# Side-chain replacements in an antibody Fv against a Flavobacterium BON domain-containing protein

The target was a BON domain-containing protein from Flavobacterium sp.

Target sequence: MEENKIVQEIIENNIDFNLNVNTVNVSVIGNNVTLKGIVYSNEEKDQIENIAWNAYGVKSVSNQLSIYNETTNKRFYNSLI

Starting Fv (residues marked VH or VL and numbered sequentially along each chain): VH: EVQLVESGGGLVQPKGSLKLSCAASGFTFSDKWMNWVRQAPGKGLEWVARILTESHDYVTYYADSVKDRFTISRDDSQSMLYLQMNNLKTEDTAMYYCVRGSGRYWGQGTSVTVSS VL: DIQMTQSPASLSASVGETVTITCRASGNVRNYLAWFQQKQGKSPQLLVYNSKTLGDGVPSRFSGSGSGTQYSLKINSLQPEDFGSYYCQHIYLAPFTFGGGTKLEIK

Structure prediction before any mutation:
């Protein structure tokens, strides 16, 4: 549990260099990392996955990041208002 | 535009105290981990302290050189970062930078001189 | 604690040359390494993060490389604006120590 939080912090700290318009949620359970949230490109999605793989003891990365789609997000935003 | 503006530096005697402030704007301050980094005159960069967000229980980290003398804190409602510096030493003389997260954005710095 | 040993401490070069600055970590920092540029009298600016990824707006003549304990910053075809100081920092486990710096001067 403590190790999971430390691994999560390392990954989050190194994702922080990316743009602040996207929220990336990092979940670490045992040796498995799950990435959720919205990013702006496939390149960004791949970079964040690589950051997760670099952490000590990581055996799997479930990359559930979505690419920002202005049309889809605009419709979602309008439905909430 | 992201802005970080430090203040509160000055001249102080050894064993004195000083509180630095950093005013943040242009981003959601409460979502970002924050740091202080310092640079002694003519010297390199030294990481000083970090404070995480509310979702991480505001956990703090310190360099050994300042541990138990310096306290990093934040006020998310005012978008302010602080550094309380106690029992100051001449080796604490430096430019102090407010740094967002891991270092994408830096303030202009505030100068601290500890001299007898 | 992980210490960063940066070399060279100073370097003289001409516009148009290619230079390489290196950092050695006392322990494996697992590509969690950033490079910063500091021009005289200014705040540091991000160049490279996660060992190889360029920061926004950073010219492609900059490149980062390395893994484990050995990392490098390469600057191809130096420009007048590239002269200044360069620092590596690991972003692995606290304390997040910097290298000692490299002062890059015009020859």
């Amino acid at each position: 549990m403590e190790e999971n939080k430390i691994v999560q912090e390392i990954i989050e700290n190194n994702i922080d260099f990316n743009l602040n318009v996207n929220t990336v949620n990092v979940s670490v359970i045992g040796n498995n990392v799950t990435l959720k949230g919205i990013v702006y490109s496939n390149e960004e999605k791949d970079q964040i996955e690589n950051i997760a793989w670099n952490a000590y003891g990581v055996k799997s990365v479930s990359n559930q990041l979505s690419i920002y789609n202005e049309t889809t997000n605009k419709r979602f935003y309008n439905s909430l208002i | 535009e992201v802005q970080l503006v430090e203040s509160g530096g000055g001249l102080v005697q050894p064993k004195g105290s000083l509180k630095l402030s950093c005013a943040a704007s242009g981003f959601t301050f409460s979502d970002k981990w924050m740091n202080w980094v310092r640079q002694a005159p003519g010297k390199g960069l030294e990481w000083v302290a970090r404070i995480l967000t509310e979702s991480h229980d505001y956990v703090t980290y310190y360099a050994d050189s300042v541990k138990d003398r310096f306290t990093i804190s934040r006020d998310d409602s005012q978008s302010m970062l602080y550094l309380q510096m106690n029992n100051l030493k001449t080796e604490d003389t430096a430019m102090y930078y407010c740094v967002r997260g891991s270092g994408r954005y830096w303030g202009q710095g505030t100068s601290v001189t500890v001299s007898s | 604690d992980i210490q960063m040993t940066q070399s060279p401490a100073s370097l003289s070069a001409s516009v148009g040359e290619t230079v390489t600055i290196t950092c050695r970590a006392s322990g494996n920092v697992r590509n969690y390494l950033a490079w910063f540029q500091q021009k005289q009298g200014k705040s540091p600016q991000l160049l490279v993060y996660n060992s190889k990824t360029l920061g926004d707006g950073v010219p492609s003549r900059f490149s980062g490389s390395g893994s484990g304990t050995q990392y490098s910053l390469k600057i191809n075809s130096l420009q007048p604006e590239d002269f200044g100081s360069y620092y590596c920092q690991h972003i692995y486990l606290a304390p997040f120590t910097f290298g000692g710096g490299t002062k890059l001067e015009i020859k």

All structures and binding effects described here were predicted by computation rather than measured.

1. The first step combined VH W33F, VL Y32F and VL T53N, and the result was expected to be a stronger binder than the starting design. VH Phe33 lay against target Glu9, Glu12 and Asn13, as the tryptophan had. VL Phe32 still covered Ile10, Asn14, Asn54 and Ala55, but lost contact with Ile51 and, lacking a hydroxyl, the backbone hydrogen bonds. VL Asn53 met Gln47 more fully than threonine had. No replacement could be credited alone, and all three were carried forward.

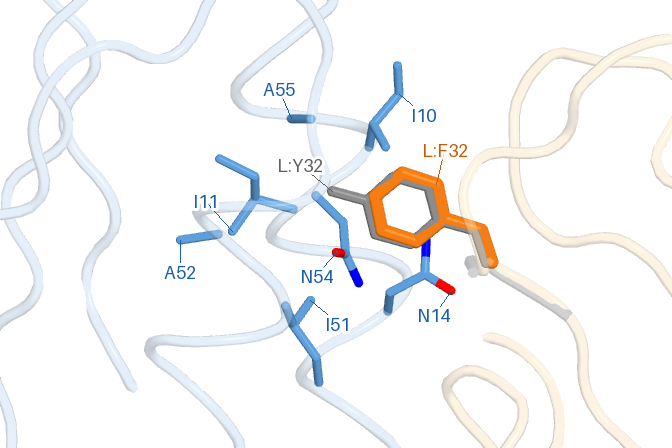
VL Y32F beside target Ile10, Asn14, Asn54 and Ala55, with the old side chain gray, the new one orange and target residues blue. Here and below, any dashes link polar atoms that lie close in one sampled model; the text goes by what most predictions agree on, which may be fewer bonds.

2. With VH Y105R and VL F32S, a much weaker binder was expected than the best design so far, and both were discarded. The variant could not be placed reliably on the target. VH Tyr105 had hydrogen-bonded to target Asn20, and VL Phe32 had covered a partly nonpolar patch that serine was probably too small to fill. Either change might have been responsible.

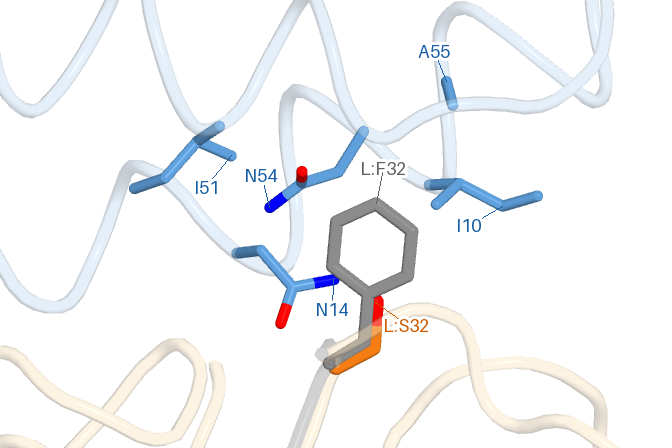
VL F32S, laid onto the earlier design's pose, near target Ile10, Asn14, Asn54 and Ala55.

3. VH R104K gave an expected stronger binder and was kept. Arginine had rested against target Phe17 and hydrogen-bonded to its backbone. Lysine did the same and added both kinds of contact with Leu19. Its compact charged tip may have suited the backbone carbonyls of this stretch better than the broad guanidinium group.

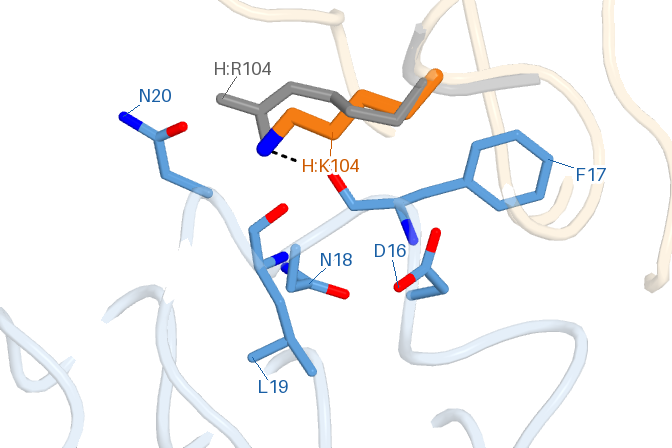
VH R104K beside target residues Asp16 to Asn20.

4. The pair VH H56Y and VL I91N was expected to make a stronger binder, and this variant became the best design so far. Histidine had touched target Glu9 and hydrogen-bonded to Glu12. The longer tyrosine lay along Lys5, Gln8, Glu9 and Glu12 on one helical face, hydrogen-bonding to Gln8, Glu12 and the Glu9 backbone. VL Asn91 retained the backbone hydrogen bond to Asn14 but gave up isoleucine's packing, and VH Lys104 lost Leu19. Tyrosine seemed the likelier source of the gain, although this step did not isolate it.

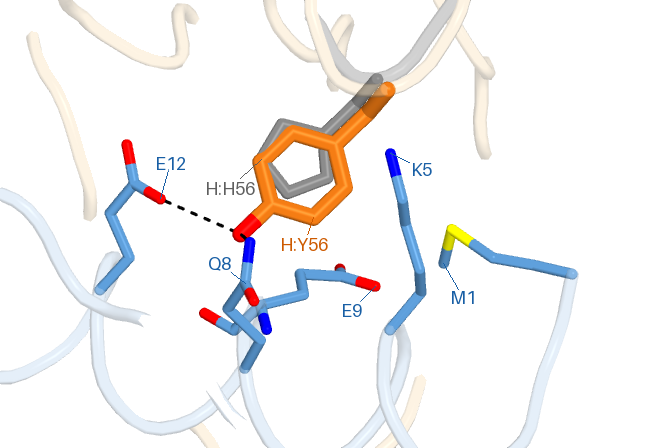
VH H56Y beside target Lys5, Gln8, Glu9 and Glu12.

5. A weaker binder was expected from VH F33L, VH Y56S and VL N91T together, so none was kept. VH Leu33 reached only target Asn13, leaving Glu9 and Glu12, while VH Ser56 merely grazed Gln8 and Glu12. VL Thr91 added a hydrogen bond to Asn14 and contact with Phe17, apparently too little to offset the removal of both rings from the helix.

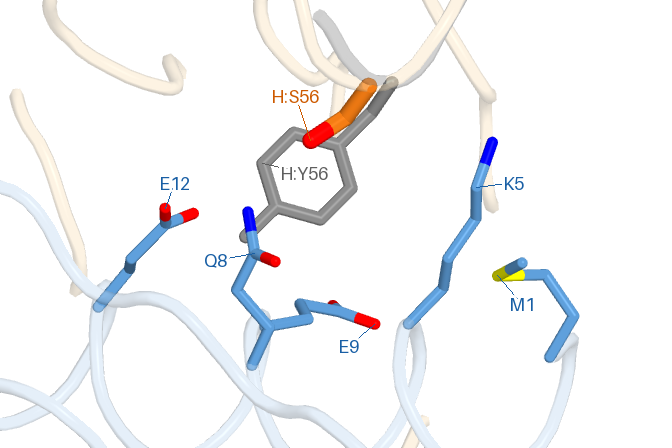
VH Y56S beside target Lys5, Gln8, Glu9 and Glu12.

6. The variant carrying VH Y56Q and VH Y105D was expected to be a much weaker binder and was rejected. No dependable binding geometry emerged. The replacements removed the ring lying along the target helix and the tyrosine bonded to Asn20, and their separate effects remained unknown.

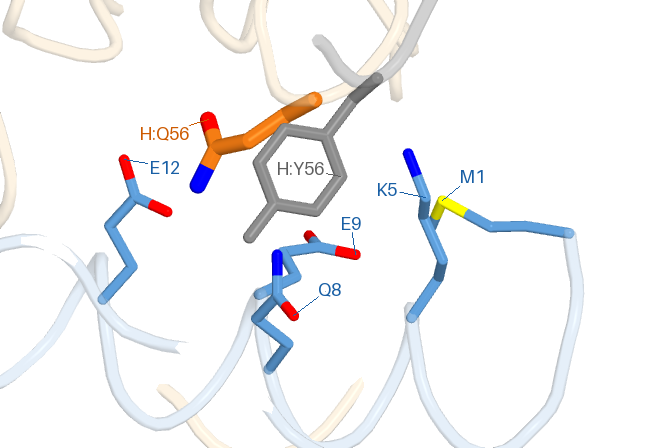
VH Y56Q, laid onto the earlier design's pose, near target Lys5, Gln8, Glu9 and Glu12.

7. VL N91H left the expected binding about the same, and asparagine stayed. Histidine preserved the hydrogen bond to target Asn14 and added contact with Phe17. That bond came from the binder's main chain, which may explain why either side chain served.

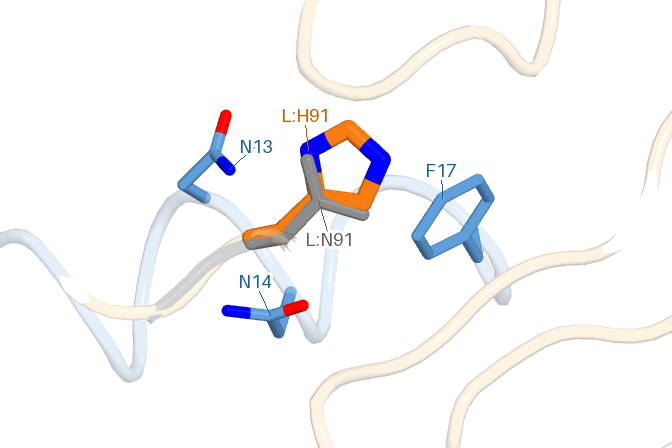
VL N91H beside target Asn13, Asn14 and Phe17.

8. On its own, VH Y56S was expected to yield a weaker binder and was not adopted. Serine only brushed target Glu12, losing tyrosine's packing and hydrogen bonds along the helix. A new salt bridge from VH Asp57 to Lys5 did not compensate. A hydroxyl without the ring's reach and surface appeared insufficient, and this replacement could have accounted for the decline in step 5.

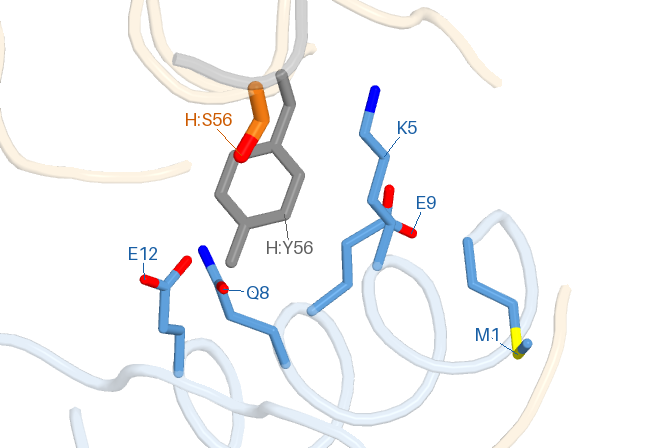
VH Y56S near target Lys5, Gln8, Glu9 and Glu12.

9. Introducing VH K32Y and VH S102Y produced what was expected to be a far weaker binder, and neither was retained. The modelled complex was too uncertain to interpret. Previously, VH Lys32 had formed a salt bridge with target Asp16 and a hydrogen bond to the Asn22 backbone, while VH Ser102 had bonded to Asn13 and touched Phe17. Loss of the charge, crowding by a ring in serine's place, or both were plausible causes.

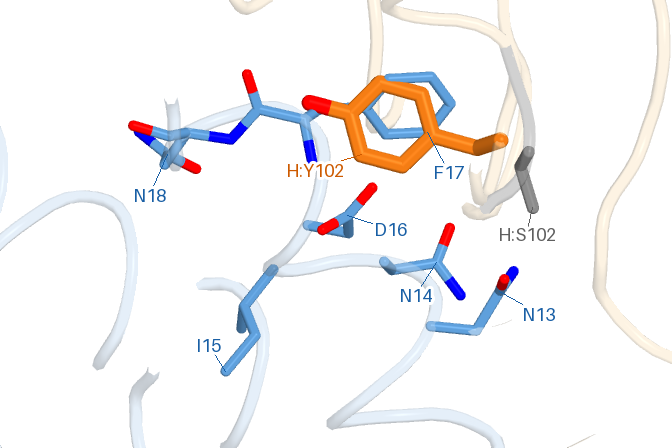
VH S102Y, laid onto the earlier design's pose, near target residues Asn13 to Asn18.

10. After VH R50Y, the design was expected to be neither a stronger nor a weaker binder, and arginine remained. Tyrosine traded arginine's hydrogen bond to target Asn13 for one to Glu9 and lay against both residues. VH Tyr61 meanwhile lost its own bond to Glu9, so the contacts seemed redistributed rather than improved.

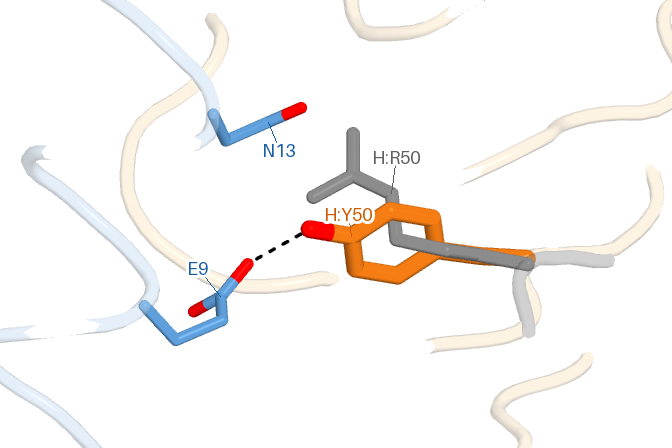
VH R50Y beside target Glu9 and Asn13.

11. VH D31L with VL N50L was set aside as an expected weaker binder. VH Asp31 had hydrogen-bonded to target Thr23, and VL Asn50 to target Asn50 and Asn54. The leucines offered only packing, the first against Asn22 and the second against Asn14 and Ile51. These polar surfaces probably favored hydrogen-bonding partners, though the two effects were not separated.

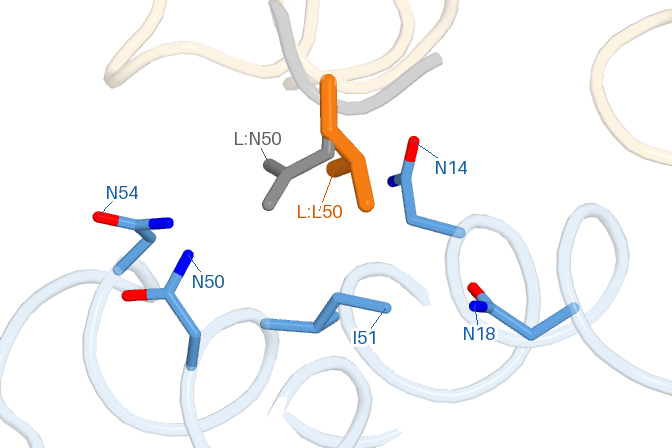
VL N50L among target Asn14, Asn50, Ile51 and Asn54.

12. Next came VH K104L and VH Y105M, which were expected to give a weaker binder and were dropped. Leucine lay along target Asp16 to Leu19, and methionine touched Leu19. Gone were lysine's hydrogen bonds to the Phe17 backbone and Asn20, and tyrosine's to Asn20. Added nonpolar contact apparently could not replace them.

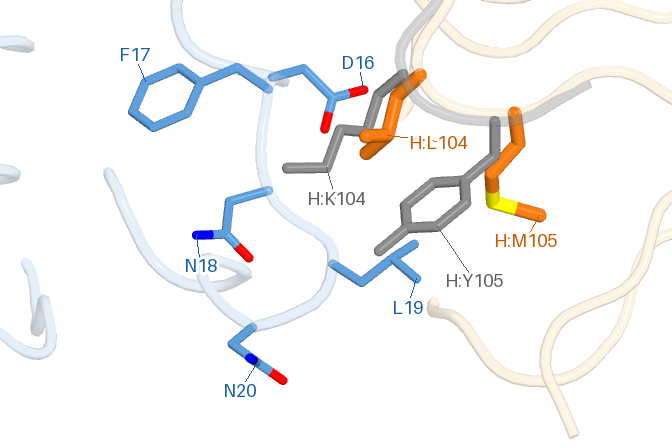
VH K104L and VH Y105M beside target residues Asp16 to Asn20.

13. A far weaker binder was expected when VH S55Q, VH K104I and VL R30I were combined, and the best design so far stood. VH Gln55 kept the main-chain hydrogen bond to target Lys5. VH Ile104 touched Phe17 and Leu19 without lysine's hydrogen bonds. VL Ile30 still met Asn54 but lost arginine's bond to its backbone and the contact with target Tyr56. The two isoleucines, each removing a charged donor, were the likelier causes.

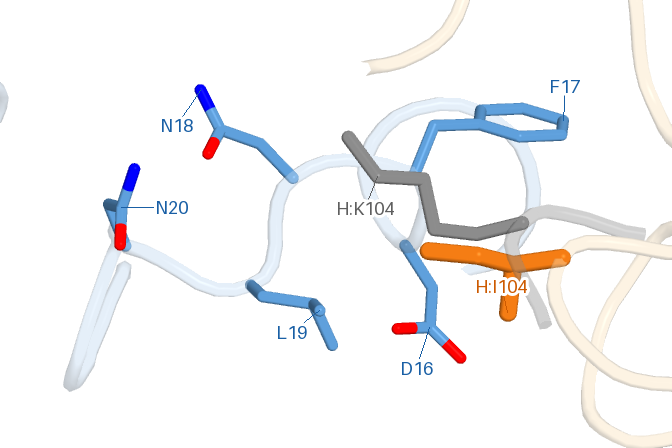
VH K104I beside target residues Asp16 to Asn20.

14. The single replacement VH Y56V was expected to make a much weaker binder and was rejected. Valine touched target Lys5 and Gln8 but reached neither Glu9 nor Glu12, and it supplied none of tyrosine's hydrogen bonds. Like serine, it seemed too short to span the site, although the contacts did not explain why it fared worse.

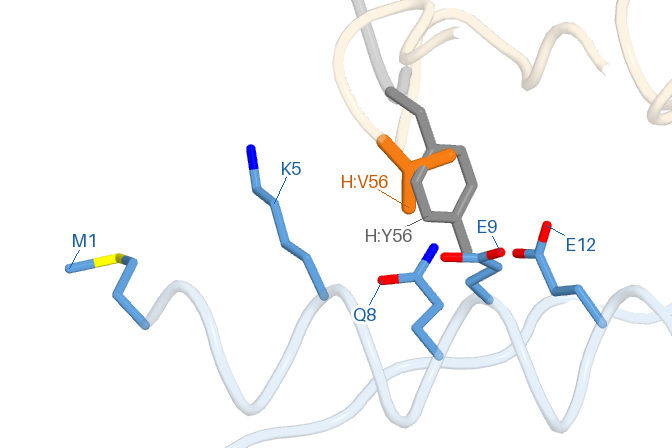
VH Y56V near target Lys5, Gln8, Glu9 and Glu12.

15. VL Y49Q, in the framework, resulted in an expected weaker binder, so tyrosine was retained. Its ring had rested against target Phe17 and Asn18, with hydrogen bonds to Asn18 and Gln47. Glutamine lost all of these and made only glancing contact with Asn14 and Asp16.

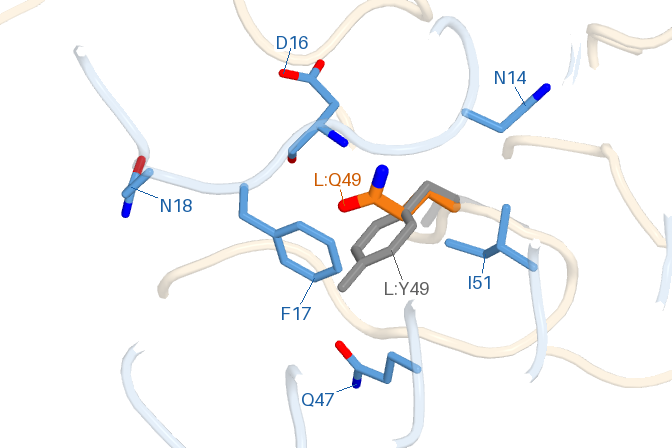
VL Y49Q near target Asn14, Asp16, Phe17, Asn18 and Gln47.

16. With VL Y49F, an equally strong binder was expected, and the replacement was not carried forward. Phenylalanine maintained the packing against target Phe17 and Asn18 while losing the hydrogen bonds. Together with step 15, this suggested that the ring mattered more than its hydroxyl.

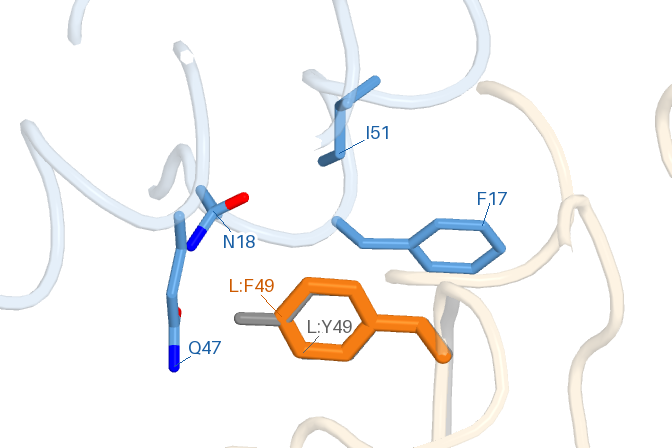
VL Y49F beside target Phe17, Asn18 and Gln47.

17. VH S55N made no appreciable difference to the expected binding, and serine stayed. Both residues hydrogen-bonded to target Lys5 through their own main chain, so the side chain probably contributed little.

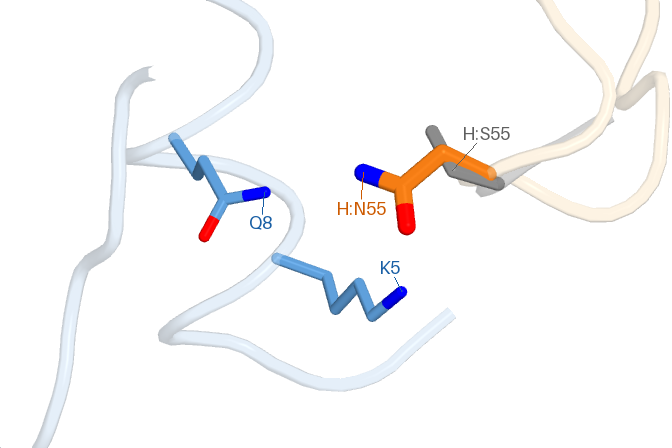
VH S55N beside target Lys5 and Gln8.

The best design overall was that of step 4, carrying VH W33F, H56Y and R104K with VL Y32F, T53N and I91N. Its interface was modelled with confidence, and it was expected to be a much stronger binder than the starting Fv.

Final sequence: VH: EVQLVESGGGLVQPKGSLKLSCAASGFTFSDKFMNWVRQAPGKGLEWVARILTESYDYVTYYADSVKDRFTISRDDSQSMLYLQMNNLKTEDTAMYYCVRGSGKYWGQGTSVTVSS VL: DIQMTQSPASLSASVGETVTITCRASGNVRNFLAWFQQKQGKSPQLLVYNSKNLGDGVPSRFSGSGSGTQYSLKINSLQPEDFGSYYCQHNYLAPFTFGGGTKLEIK

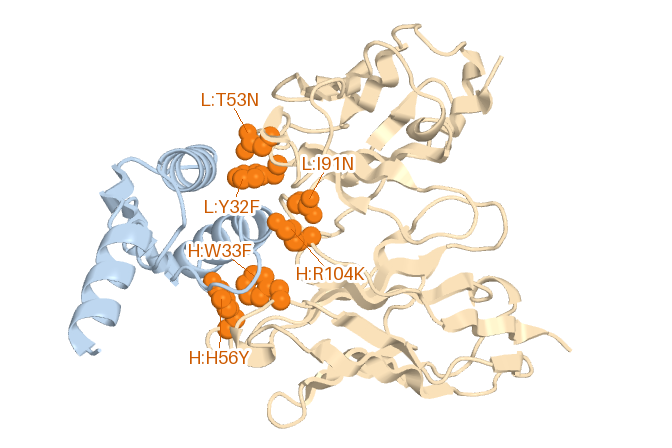
The final complex, with the target pale blue, the binder pale orange and side chains that differ from the start as orange spheres.

The predictions favored aromatic rings laid across this target, with hydrogen-bonding side chains around them. The clearest preferences were tyrosine at VH 56, spanning the target helix from Lys5 to Glu12, and tyrosine or phenylalanine at VL 49, against Phe17 and Asn18. At VH 104, beside the Phe17 backbone, lysine was preferred to arginine. Evidence from combined replacements also supported keeping phenylalanine at VH 33 and VL 32, VH Lys32 opposite Asp16, a small residue at VH 102, VH Tyr105 near Asn20, and polar groups at VH 31, VL 30 and VL 50. VH 50, VH 55 and VL 91 tolerated the single replacements tried. The changes to avoid, on these predictions, were shortening VH 56, removing the ring at VL 49, and exchanging hydrogen-bonding side chains for aliphatic ones along the target's polar surfaces.